# Substitutions in a minibinder against a probable L-asparaginase

The target is the probable L-asparaginase (ansA) of *Deinococcus radiodurans*.

Target sequence: MPASLPRLALIHTGGTIASRPSPDGRGLTPQTPPALPGLEGVQVSEHQPFNLPSPHVTPAHMQQLAHLIEQLAGGHDAVVVTHGTDTLEETAFFLHLCLPAGLPVVLTGSMRHAEEVSWDGPGNLLDAAQVALCPQTAGRGPLVVFGGDIFDARTVTKVHTSAVDAFGGYPGPIGRIDRTAAGPQVHYFARPEPRPTFRPVTLERRVEILYAYAGWQGEGYAGALERADGLVIAALGTGNLPPELLPLIAATDKPVVLATRTHAGPILPVYGYAGGGATLVEAGAIPASFLNAHKARLLLLVLLNLGASREDIRRVFTQGVF

Starting binder sequence: SKVTIEIRVDSPEELRKALWEVIFLAYKYGAEVEFYIRNGKVTFTIEVNDPEEAERIAEEIKKLAEELGLKVEVEVREKE

Co-folded model of the target and the binder:
């Protein structure tokens, strides 16, 4: 093979980065994907499997995207995905679960559109491309790059509705990219860890999320359980629920995963009162570790579609096999 | 090194056991694992840097398959 320029696949999926105000004043509408600024010496191919605001993206779209990336892997050194910010972290986590770690895949978007004075699209896009092509990025699996921060797909989340630096998560970024007179510098603070690649054929299983609040007595639980193959509950604090949930969780063989409605921190099942996390886990609930509710839902969805038993699911979540 | 494993499965229960036990074993060794399911077979690819770990993984997989009563083929190759 001749020594050639690096090959980058740029995949557009929509979002504010690909939107402009409509002429009729009705808000932002999809437009032409953004140009990749200032990236010399790279062969770029462009792809658009769909053009959606991120609230319209589904796990089926995420699987379509994963299949496209696998088709492109043989001909490219790296992939950049532009995506709307509301569900970007879910697509990133789905790709983390379902793509092998070898091909760099970097997702990004923007909080501002092209007609705003200080719009963040070009900077995020250039940073994403440069991180994706950085040799140290290989083997880390899908990443999110936003505002110069590099985030692990398992932990990244949108933490502000409107700020330009809207992405964070616990424990925080795993690296940074900074531009210098000598070029971009990429620094990582963590080593990549090996993990399985899950390959569900279909995504027909159903996982629902319930949200705990003060005074919740389990409203909606029975209906959700009947419709779903598994549940995620965004529980209180370290994984606590009102006492009414304890017998309900004990009565089902379907997986019930406890995430937290708290902004950060793992499930720690230490409380022994009725509905305390220790009692829920003893009754069969599965702690989500550090995953938030919507990422726990995606993991549970993937495992159910692979025919995992409740015990298999418990091992994956509690041992961090993802 | 690359360990390639092929396990023949005759039922959904055998598929589940083969799949998850190999995944958890690869995790125990800190190894990346991919798998594909087709035509009554599960094929795994496990990648490790250390050839001695690759041989240990291959040995443990053969033992696991024997404990589960499953037919297995295991190949260890140097990474190209």
């Amino acid at each position: 093979m001749p020594a050639s320029l690096p090959r980058l696949a740029l995949i557009h999926t929509g979002g504010t980065i690909a939107s402009r105000p409509s002429p009729d004043g009705r808000g932002l509408t999809p437009q032409t994907p953004p140009a990749l600024p200032g990236l010399e010496g790279v062969q770029v191919s462009e792809h658009q499997p769909f053009n959606l605001p991120s609230p319209h993206v589904t796990p089926a779209h995420m699987q379509q995207l994963a299949h496209l990336i696998e088709q492109l892997a043989g001909g490219h050194d790296a992939v950049v995905v532009t995506h709307g910010t509301d569900t970007l972290e879910e697509t990133a986590f789905f790709l983390h679960l379902c793509l092998p770690a070898g091909l760099p895949v970097v997702l990004t978007g923007s909080m501002r559109h092209a007609e705003e004075v200080s719009w963040d699209g070009p900077g995020n896009l250039l940073d994403a491309a440069q991180v994706a092509l950085c040799p140290q990025t290989a083997g880390r699996g899908p990443l999110v790059v936003f505002g110069g921060d590099i985030f692990d797909a398992r932990t990244v989340t949108k933490v502000h509705t409107s700020a330009v630096d809207a992405f964070g998560g616990y424990p925080g970024p795993i690296g940074r990219i900074d531009r210098t007179a000598a070029g971009p510098q990429v620094h990582y603070f963590a080593r990549p860890e090996p993990r399985p690649t899950f390959r569900p054929v279909t995504l027909e299983r159903r996982v629902e999320i319930l949200y705990a609040y003060a005074g919740w007595q389990g409203e909606g639980y029975a209906g959700a359980l009947e419709r779903a193959d598994g549940l995620v509950i965004a529980a209180l604090g370290t994984g606590n629920l009102p006492p009414e949930l304890l017998p309900l969780i004990a009565a089902t063989d379907k997986p019930v995963v406890l995430a937290t409605r708290t902004h950060a921190g793992p499930i720690l099942p230490v409380y022994g009162y009725a509905g305390g996390g220790a009692t829920l886990v003893e009754a069969g609930a599965i702690p989500a570790s550090f995953l938030n509710a919507h990422k726990a839902r995606l993991l549970l969805l993937v495992l159910l579609n692979l025919g995992a038993s409740r015990e298999d699911i418990r091992r994956v979540f509690t041992q961090g096999v993802f | 090194s690359k360990v390639t494993i092929e396990i023949r499965v005759d039922s959904p229960e055998e598929l589940r056991k083969a799949l998850w036990e190999v995944i958890f074993l690869a995790y125990k060794y800190g190894a990346e694992v991919e798998f594909y399911i087709r035509n009554g077979k599960v094929t795994f690819t496990i990648e490790v840097n250390d050839p001695e770990e690759a041989e240990r993984i291959a040995e443990e997989i053969k033992k696991l398959a024997e404990e589960l009563g499953l037919k297995v083929e295991v190949e260890v190759r140097e990474k190209e």

All structures here, and all gains, losses or ties in binding, are computed rather than measured.

## 1. R16Y

Per the predictions, R16Y appears to be neutral for binding. In the binder's first helix, R16 forms a salt bridge with target D312 and rests against target S309. Tyrosine has no charge to offer the aspartate and lies against target L306 and G307 instead.

Nearby, binder W20 trades its packing on target L306 for a hydrogen bond to that residue's backbone. Binder E21 loses its salt bridge to target R315, and binder Y27 stops packing against target Q319. The new contacts may roughly offset the lost ones. The starting design remains the running best.

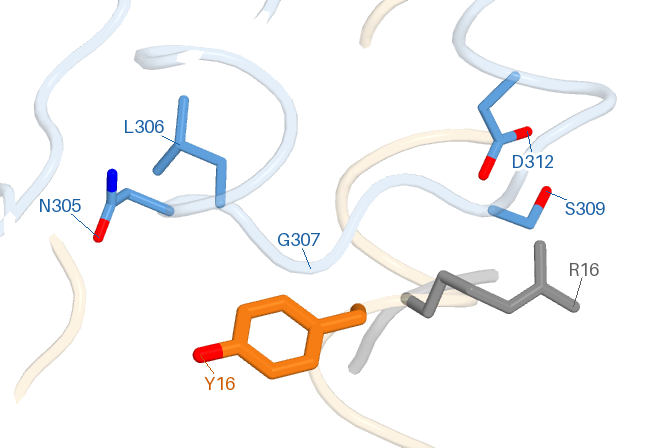
R16Y with target L306, G307, S309 and D312, showing the old side chain in gray, the new one in orange and target residues in blue. These views use one predicted model apiece and draw its polar contacts as dashes; a bond that most other predictions lack is treated as absent in the text.

## 2. Y27W

With Y27W, the predicted affinity for the target stays about where it was. Binder Y27, further along the first helix, donates a hydrogen bond to the backbone of target Q319 and packs against target Q319 and V321. The larger tryptophan ring gives up Q319, keeps V321 and reaches target P196 and G320.

Binder E32 gains a hydrogen bond to the backbone of target R195, while binder E21, F24 and E34 lose their contacts with target R315, V321 and P100, respectively. This looks like an even exchange, and the running best is unchanged.

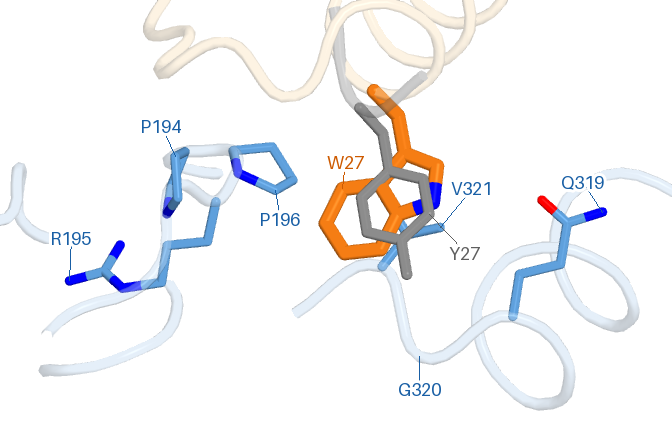
Y27W with target P196, Q319, G320 and V321.

## 3. E6T

The predicted affinity class for E6T is essentially unaltered. Position 6 lies on the binder's first strand, where neither glutamate nor threonine holds a steady contact with the target. Packing of binder Y27 on target Q319 and of binder E34 on target P100 drops away at no evident cost. The substitution is not kept.

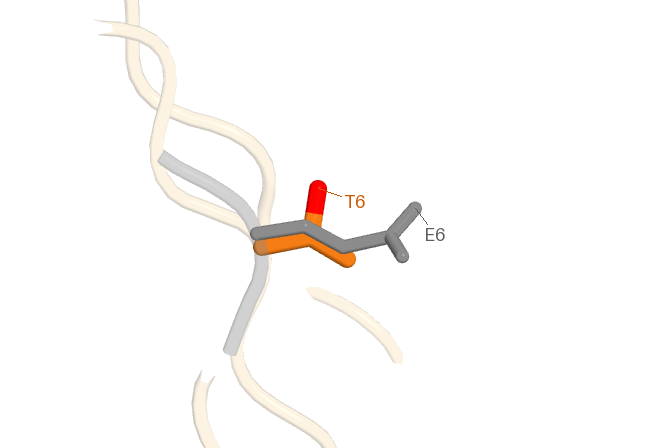
E6T, with no target residue near enough to be drawn.

## 4. Y27W and V33I

When it comes to Y27W with V33I, modelled binding gets better. Binder W27 again leaves target Q319 and covers target P196, G320 and V321. On the binder's second strand, I33 does what V33 did: its side chain meets target P196, and its backbone forms a hydrogen bond with that of target T197.

Since Y27W alone is neutral, the comparison points to V33I, at least in the presence of W27. Isoleucine keeps the β-branching that suits a strand and adds a carbon, which may fill the space around the proline more snugly. Both substitutions enter the running best.

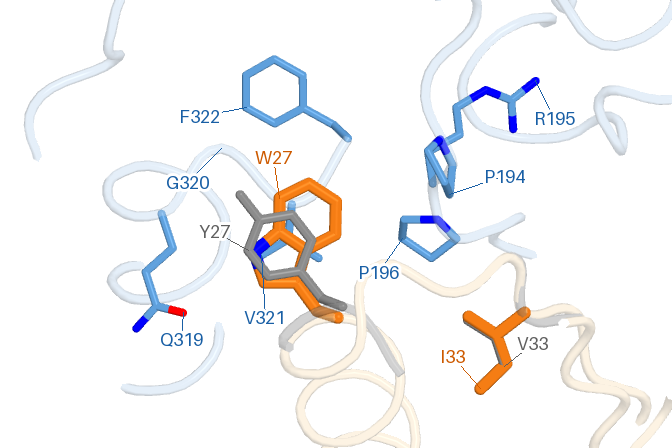
Y27W and V33I with target P194 to P196 and Q319 to F322.

## 5. E6I and I33V

Carrying E6I and I33V, the binder is predicted to bind worse than the running best. Binder position 6 still has no lasting contact with the target, and V33 keeps the same target partners as I33, P196 and T197. Elsewhere, binder Y36 loses both its hydrogen bond and its packing with target R199, which binder E34 now lies against, and binder R16 leaves target S309.

A looser fit at the proline is plausible, but this variant does not separate the two substitutions. Neither is kept.

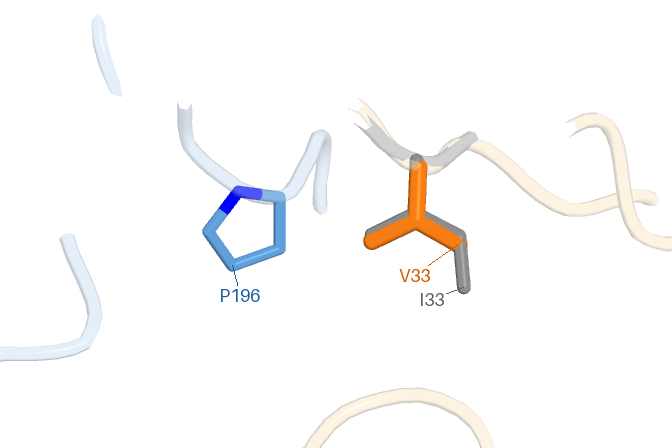
I33V beside target P196.

## 6. I33V and E47R

Per the calculations, I33V with E47R appears to compromise binding. Binder V33 again retains target P196 and T197, and position 47, on the binder's third strand, makes no steady contact with either charge. Binder W27 slips off target P196 and gains a hydrogen bond to the backbone of target Q319. Binder E32 and R16 lose their packing on target P194 and S309, respectively.

This setback shares I33V with the previous one, which suggests that isoleucine helps here, although E47R could contribute. The running best stands.

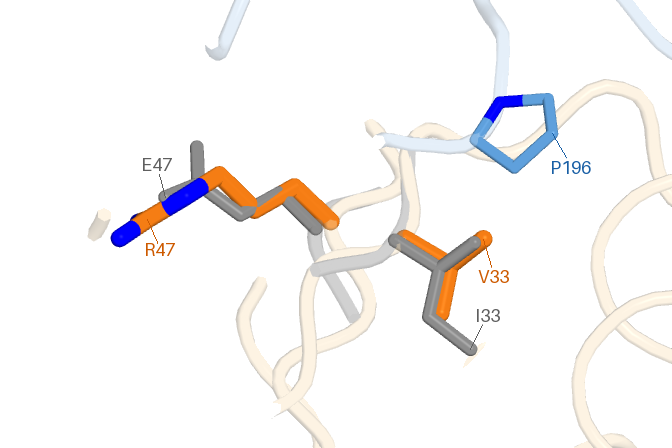
I33V and E47R, with target P196.

## 7. L19I and E34Y

With L19I and E34Y, the computed affinity falls. In the first helix, binder L19 packs against target L306, whereas the differently branched isoleucine only grazes it. On the second strand, binder E34 forms a salt bridge with target R199, which tyrosine replaces with packing on target T197 and R199.

The neighbouring binder F35 loses its contact with target F198 and its backbone hydrogen bond to target R199, and binder R16 leaves target S309. In return, binder I23 reaches target F198 and binder E32 bonds to the backbone of target A101. Lost charge pairing and a disturbed strand could explain the decline, as could poorer packing at binder position 19. Both substitutions are dropped.

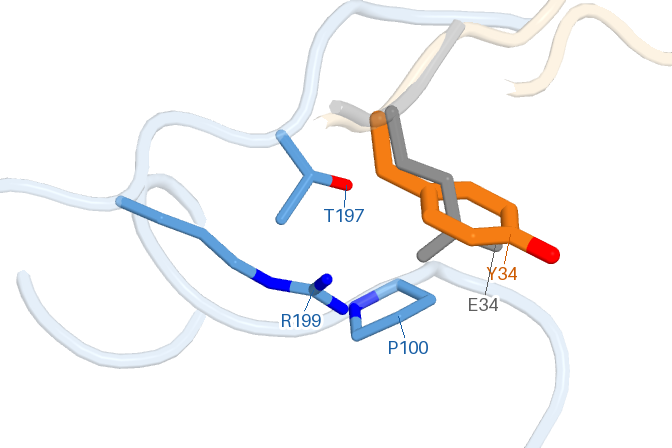
E34Y with target P100, T197 and R199.

## 8. G30N

For G30N, the expected affinity is about unaltered. Binder G30 sits in a loop and only brushes target P194, and asparagine supplies a side chain that rests on this proline. Meanwhile, binder Y36 loses its hydrogen bond and packing with target R199, perhaps cancelling any benefit. The running best keeps glycine.

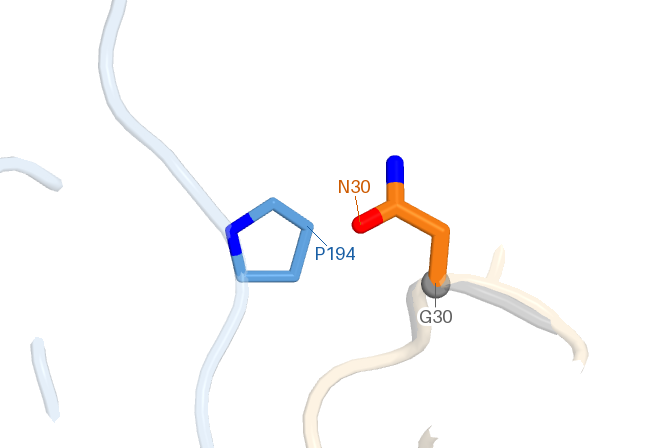
G30N beside target P194.

## 9. R8K and K28R

Now, with R8K and K28R, predicted binding gets better. Position 8, on the binder's first strand, has no steady target contact before or after. Binder K28, in the first helix, has none either, but R28 comes close to target R315.

Neighbouring positive charges would ordinarily repel, so the contacts do not explain the gain, and neither substitution can be credited alone. Both are carried into the running best.

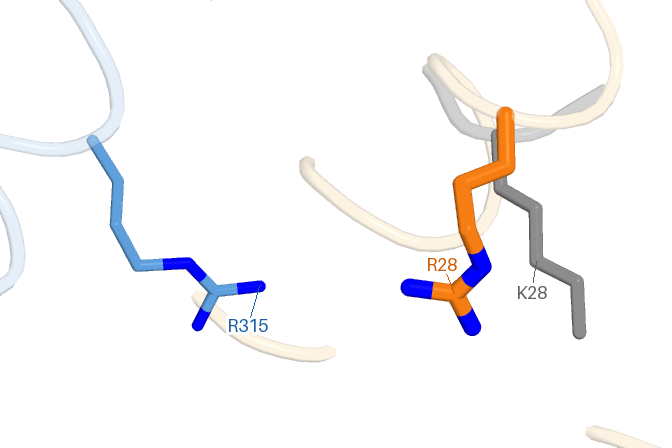
K28R beside target R315.

## 10. V22I, I33V, T45W and E47R

Carrying V22I, I33V, T45W and E47R, the binder is predicted to bind far worse than the running best. Binder position 22 in the first helix and positions 45 and 47 on the third strand have no persistent target contact in either form. Binder V33 keeps target P196 and T197, but binder I23 loses its hold on P196.

Shortening residue 33 while enlarging residue 22 might disturb how the binder's helix and strand meet around that proline, though so small a change in contacts hardly accounts for so large a drop. The variant is set aside.

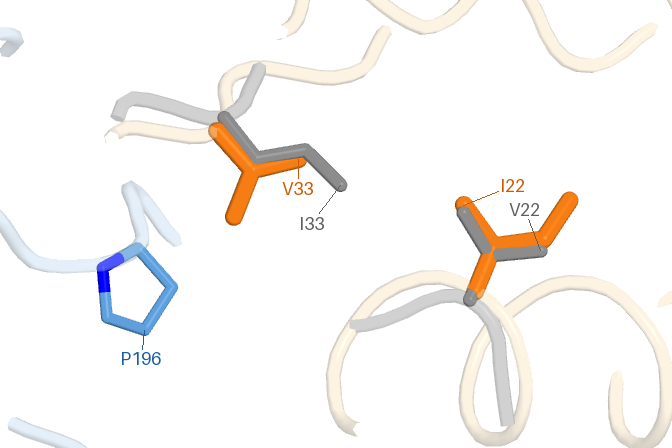
I33V and V22I, with target P196.

## 11. A18I, I33V and V42I

Per the predictions, the combination of A18I, I33V and V42I appears to be neutral. Binder positions 18, in the first helix, and 42, on the third strand, do not steadily engage the target before or after, and V33 preserves the contacts with target P196 and T197.

Valine at binder position 33 therefore does not always bring a net loss. Its cost may depend on the surrounding residues, or the other substitutions may compensate. The running best is unchanged and retains I33.

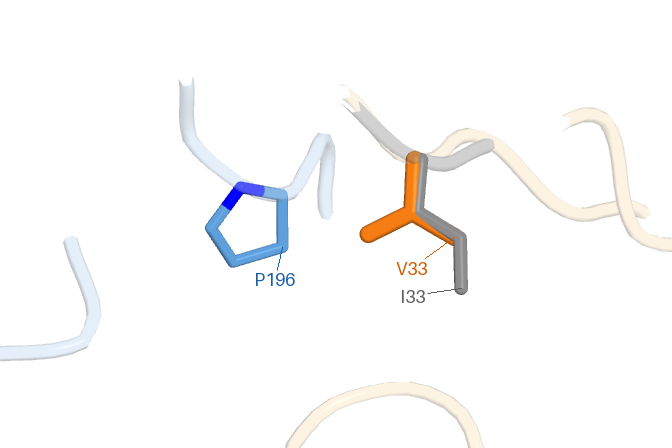
I33V with target P196.

## 12. A18I, T45W and E47R

With A18I, T45W and E47R, the modelled affinity rises. None of these binder positions has a steady target contact with either its old or its new side chain, so the contacts offer no explanation. An indirect effect through the binder's own fold is possible.

T45W and E47R also occur in variant 10, so the large loss there is not an inevitable result of that pair. All three substitutions join the running best, with no individual credit.

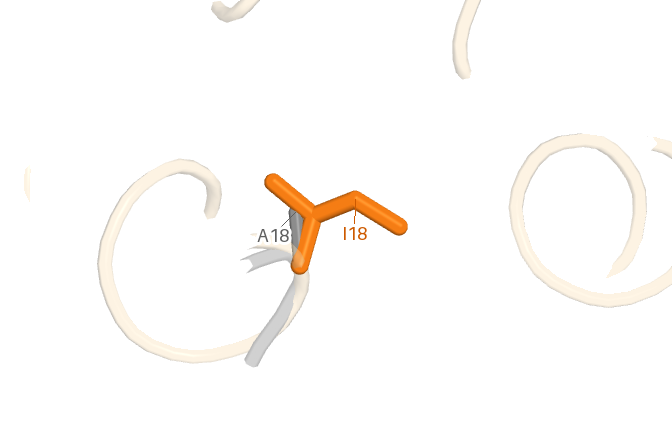
A18I, with no target residue near enough to be drawn.

## 13. W20Y, W27T and A31I

The predicted affinity class for W20Y, W27T and A31I together is severely compromised. In the running best, W20 of the first helix nestles among target F198, L303, L306, A308, D312 and V316. Binder W27 covers target P196, G320 and V321, and binder A31, in a loop, lightly brushes target P194 and R195.

The variant cannot be placed reliably on the target, so its new contacts are unknown. Shrinking both tryptophans probably removes much of the nonpolar surface that seats the helix, though A31I may also contribute. None is kept.

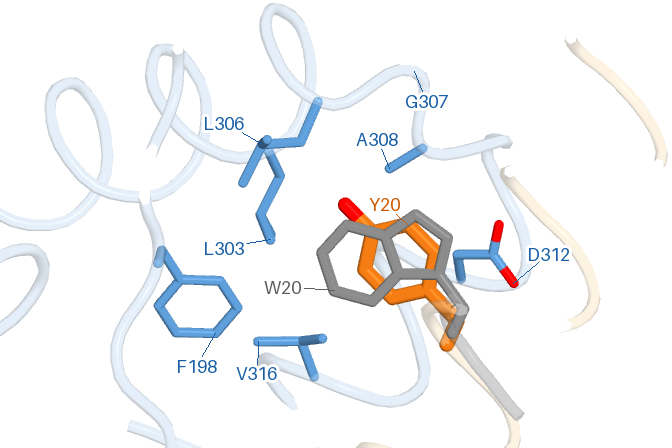
W20Y with target F198, L303, L306, A308, D312 and V316.

## 14. W20Y and E34D

When it comes to W20Y with E34D, computed binding gets much worse. Again, no trustworthy bound arrangement emerges. Tyrosine is smaller and more polar than binder W20 and may fill its largely hydrophobic site poorly. Aspartate keeps the charge of binder E34 but is a carbon shorter, which may put the salt bridge to target R199 and the packing on target P100 out of reach.

W20Y is common to this variant and the previous one, making it the leading suspect, but it is never tested alone. The running best stands.

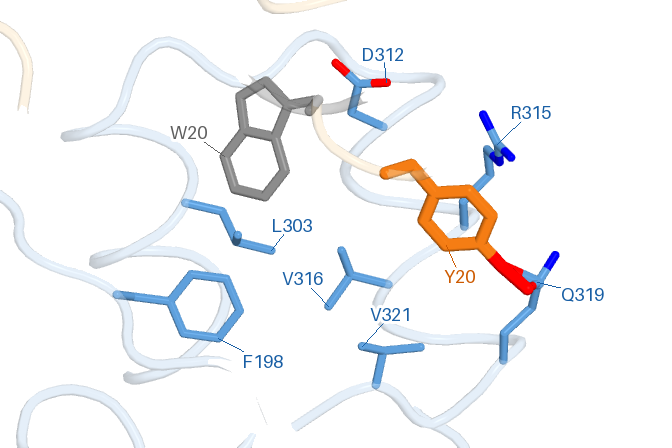
W20Y with target F198, L303, D312, R315 and V316.

## The final design

The overall best is variant 12, which carries R8K, A18I, Y27W, K28R, V33I, T45W and E47R. It is predicted to bind far better than the starting design, with moderate confidence in the modelled interface.

Final binder sequence: SKVTIEIKVDSPEELRKILWEVIFLAWRYGAEIEFYIRNGKVTFWIRVNDPEEAERIAEEIKKLAEELGLKVEVEVREKE

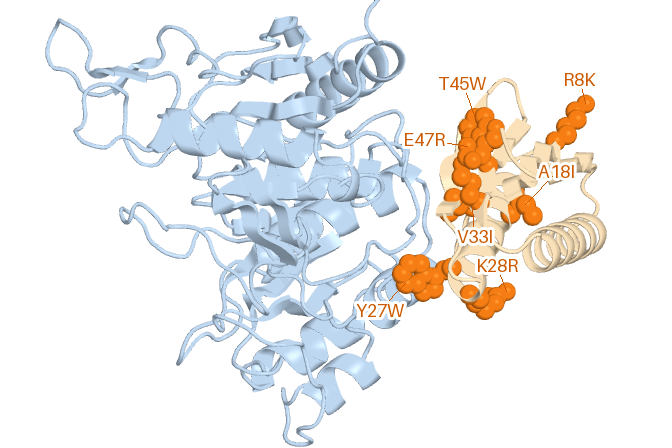
The whole final complex, with the target in pale blue, the binder in pale orange and side chains that differ from the start as orange spheres.

## What this target wants from a binder

The predictions favor a helix that presents large nonpolar side chains. Binder W20 occupies the site lined by target F198, L303, L306 and V316, and binder F24 lies against target V316 and V321. Binder I23 and W27 meet target P196, although tyrosine serves about as well at position 27 in the starting design. Alongside, binder R16 and E21 pair with target D312 and R315, salt bridges that appear exchangeable for other contacts.

They also favor a strand that hydrogen bonds through its backbone to target T197 and R199. This strand carries a β-branched hydrophobic residue at binder position 33, preferably isoleucine, against target P196, a glutamate at 34 for target R199, and a phenylalanine at 35 against target F198 and L306.

The changes to avoid are shrinking the binder's tryptophans, replacing E34 and loosening the packing on target P196 or L306, though each warning rests on combined substitutions. Positions without steady target contacts also deserve attention, since some predicted gains involve them and depend on the accompanying substitutions.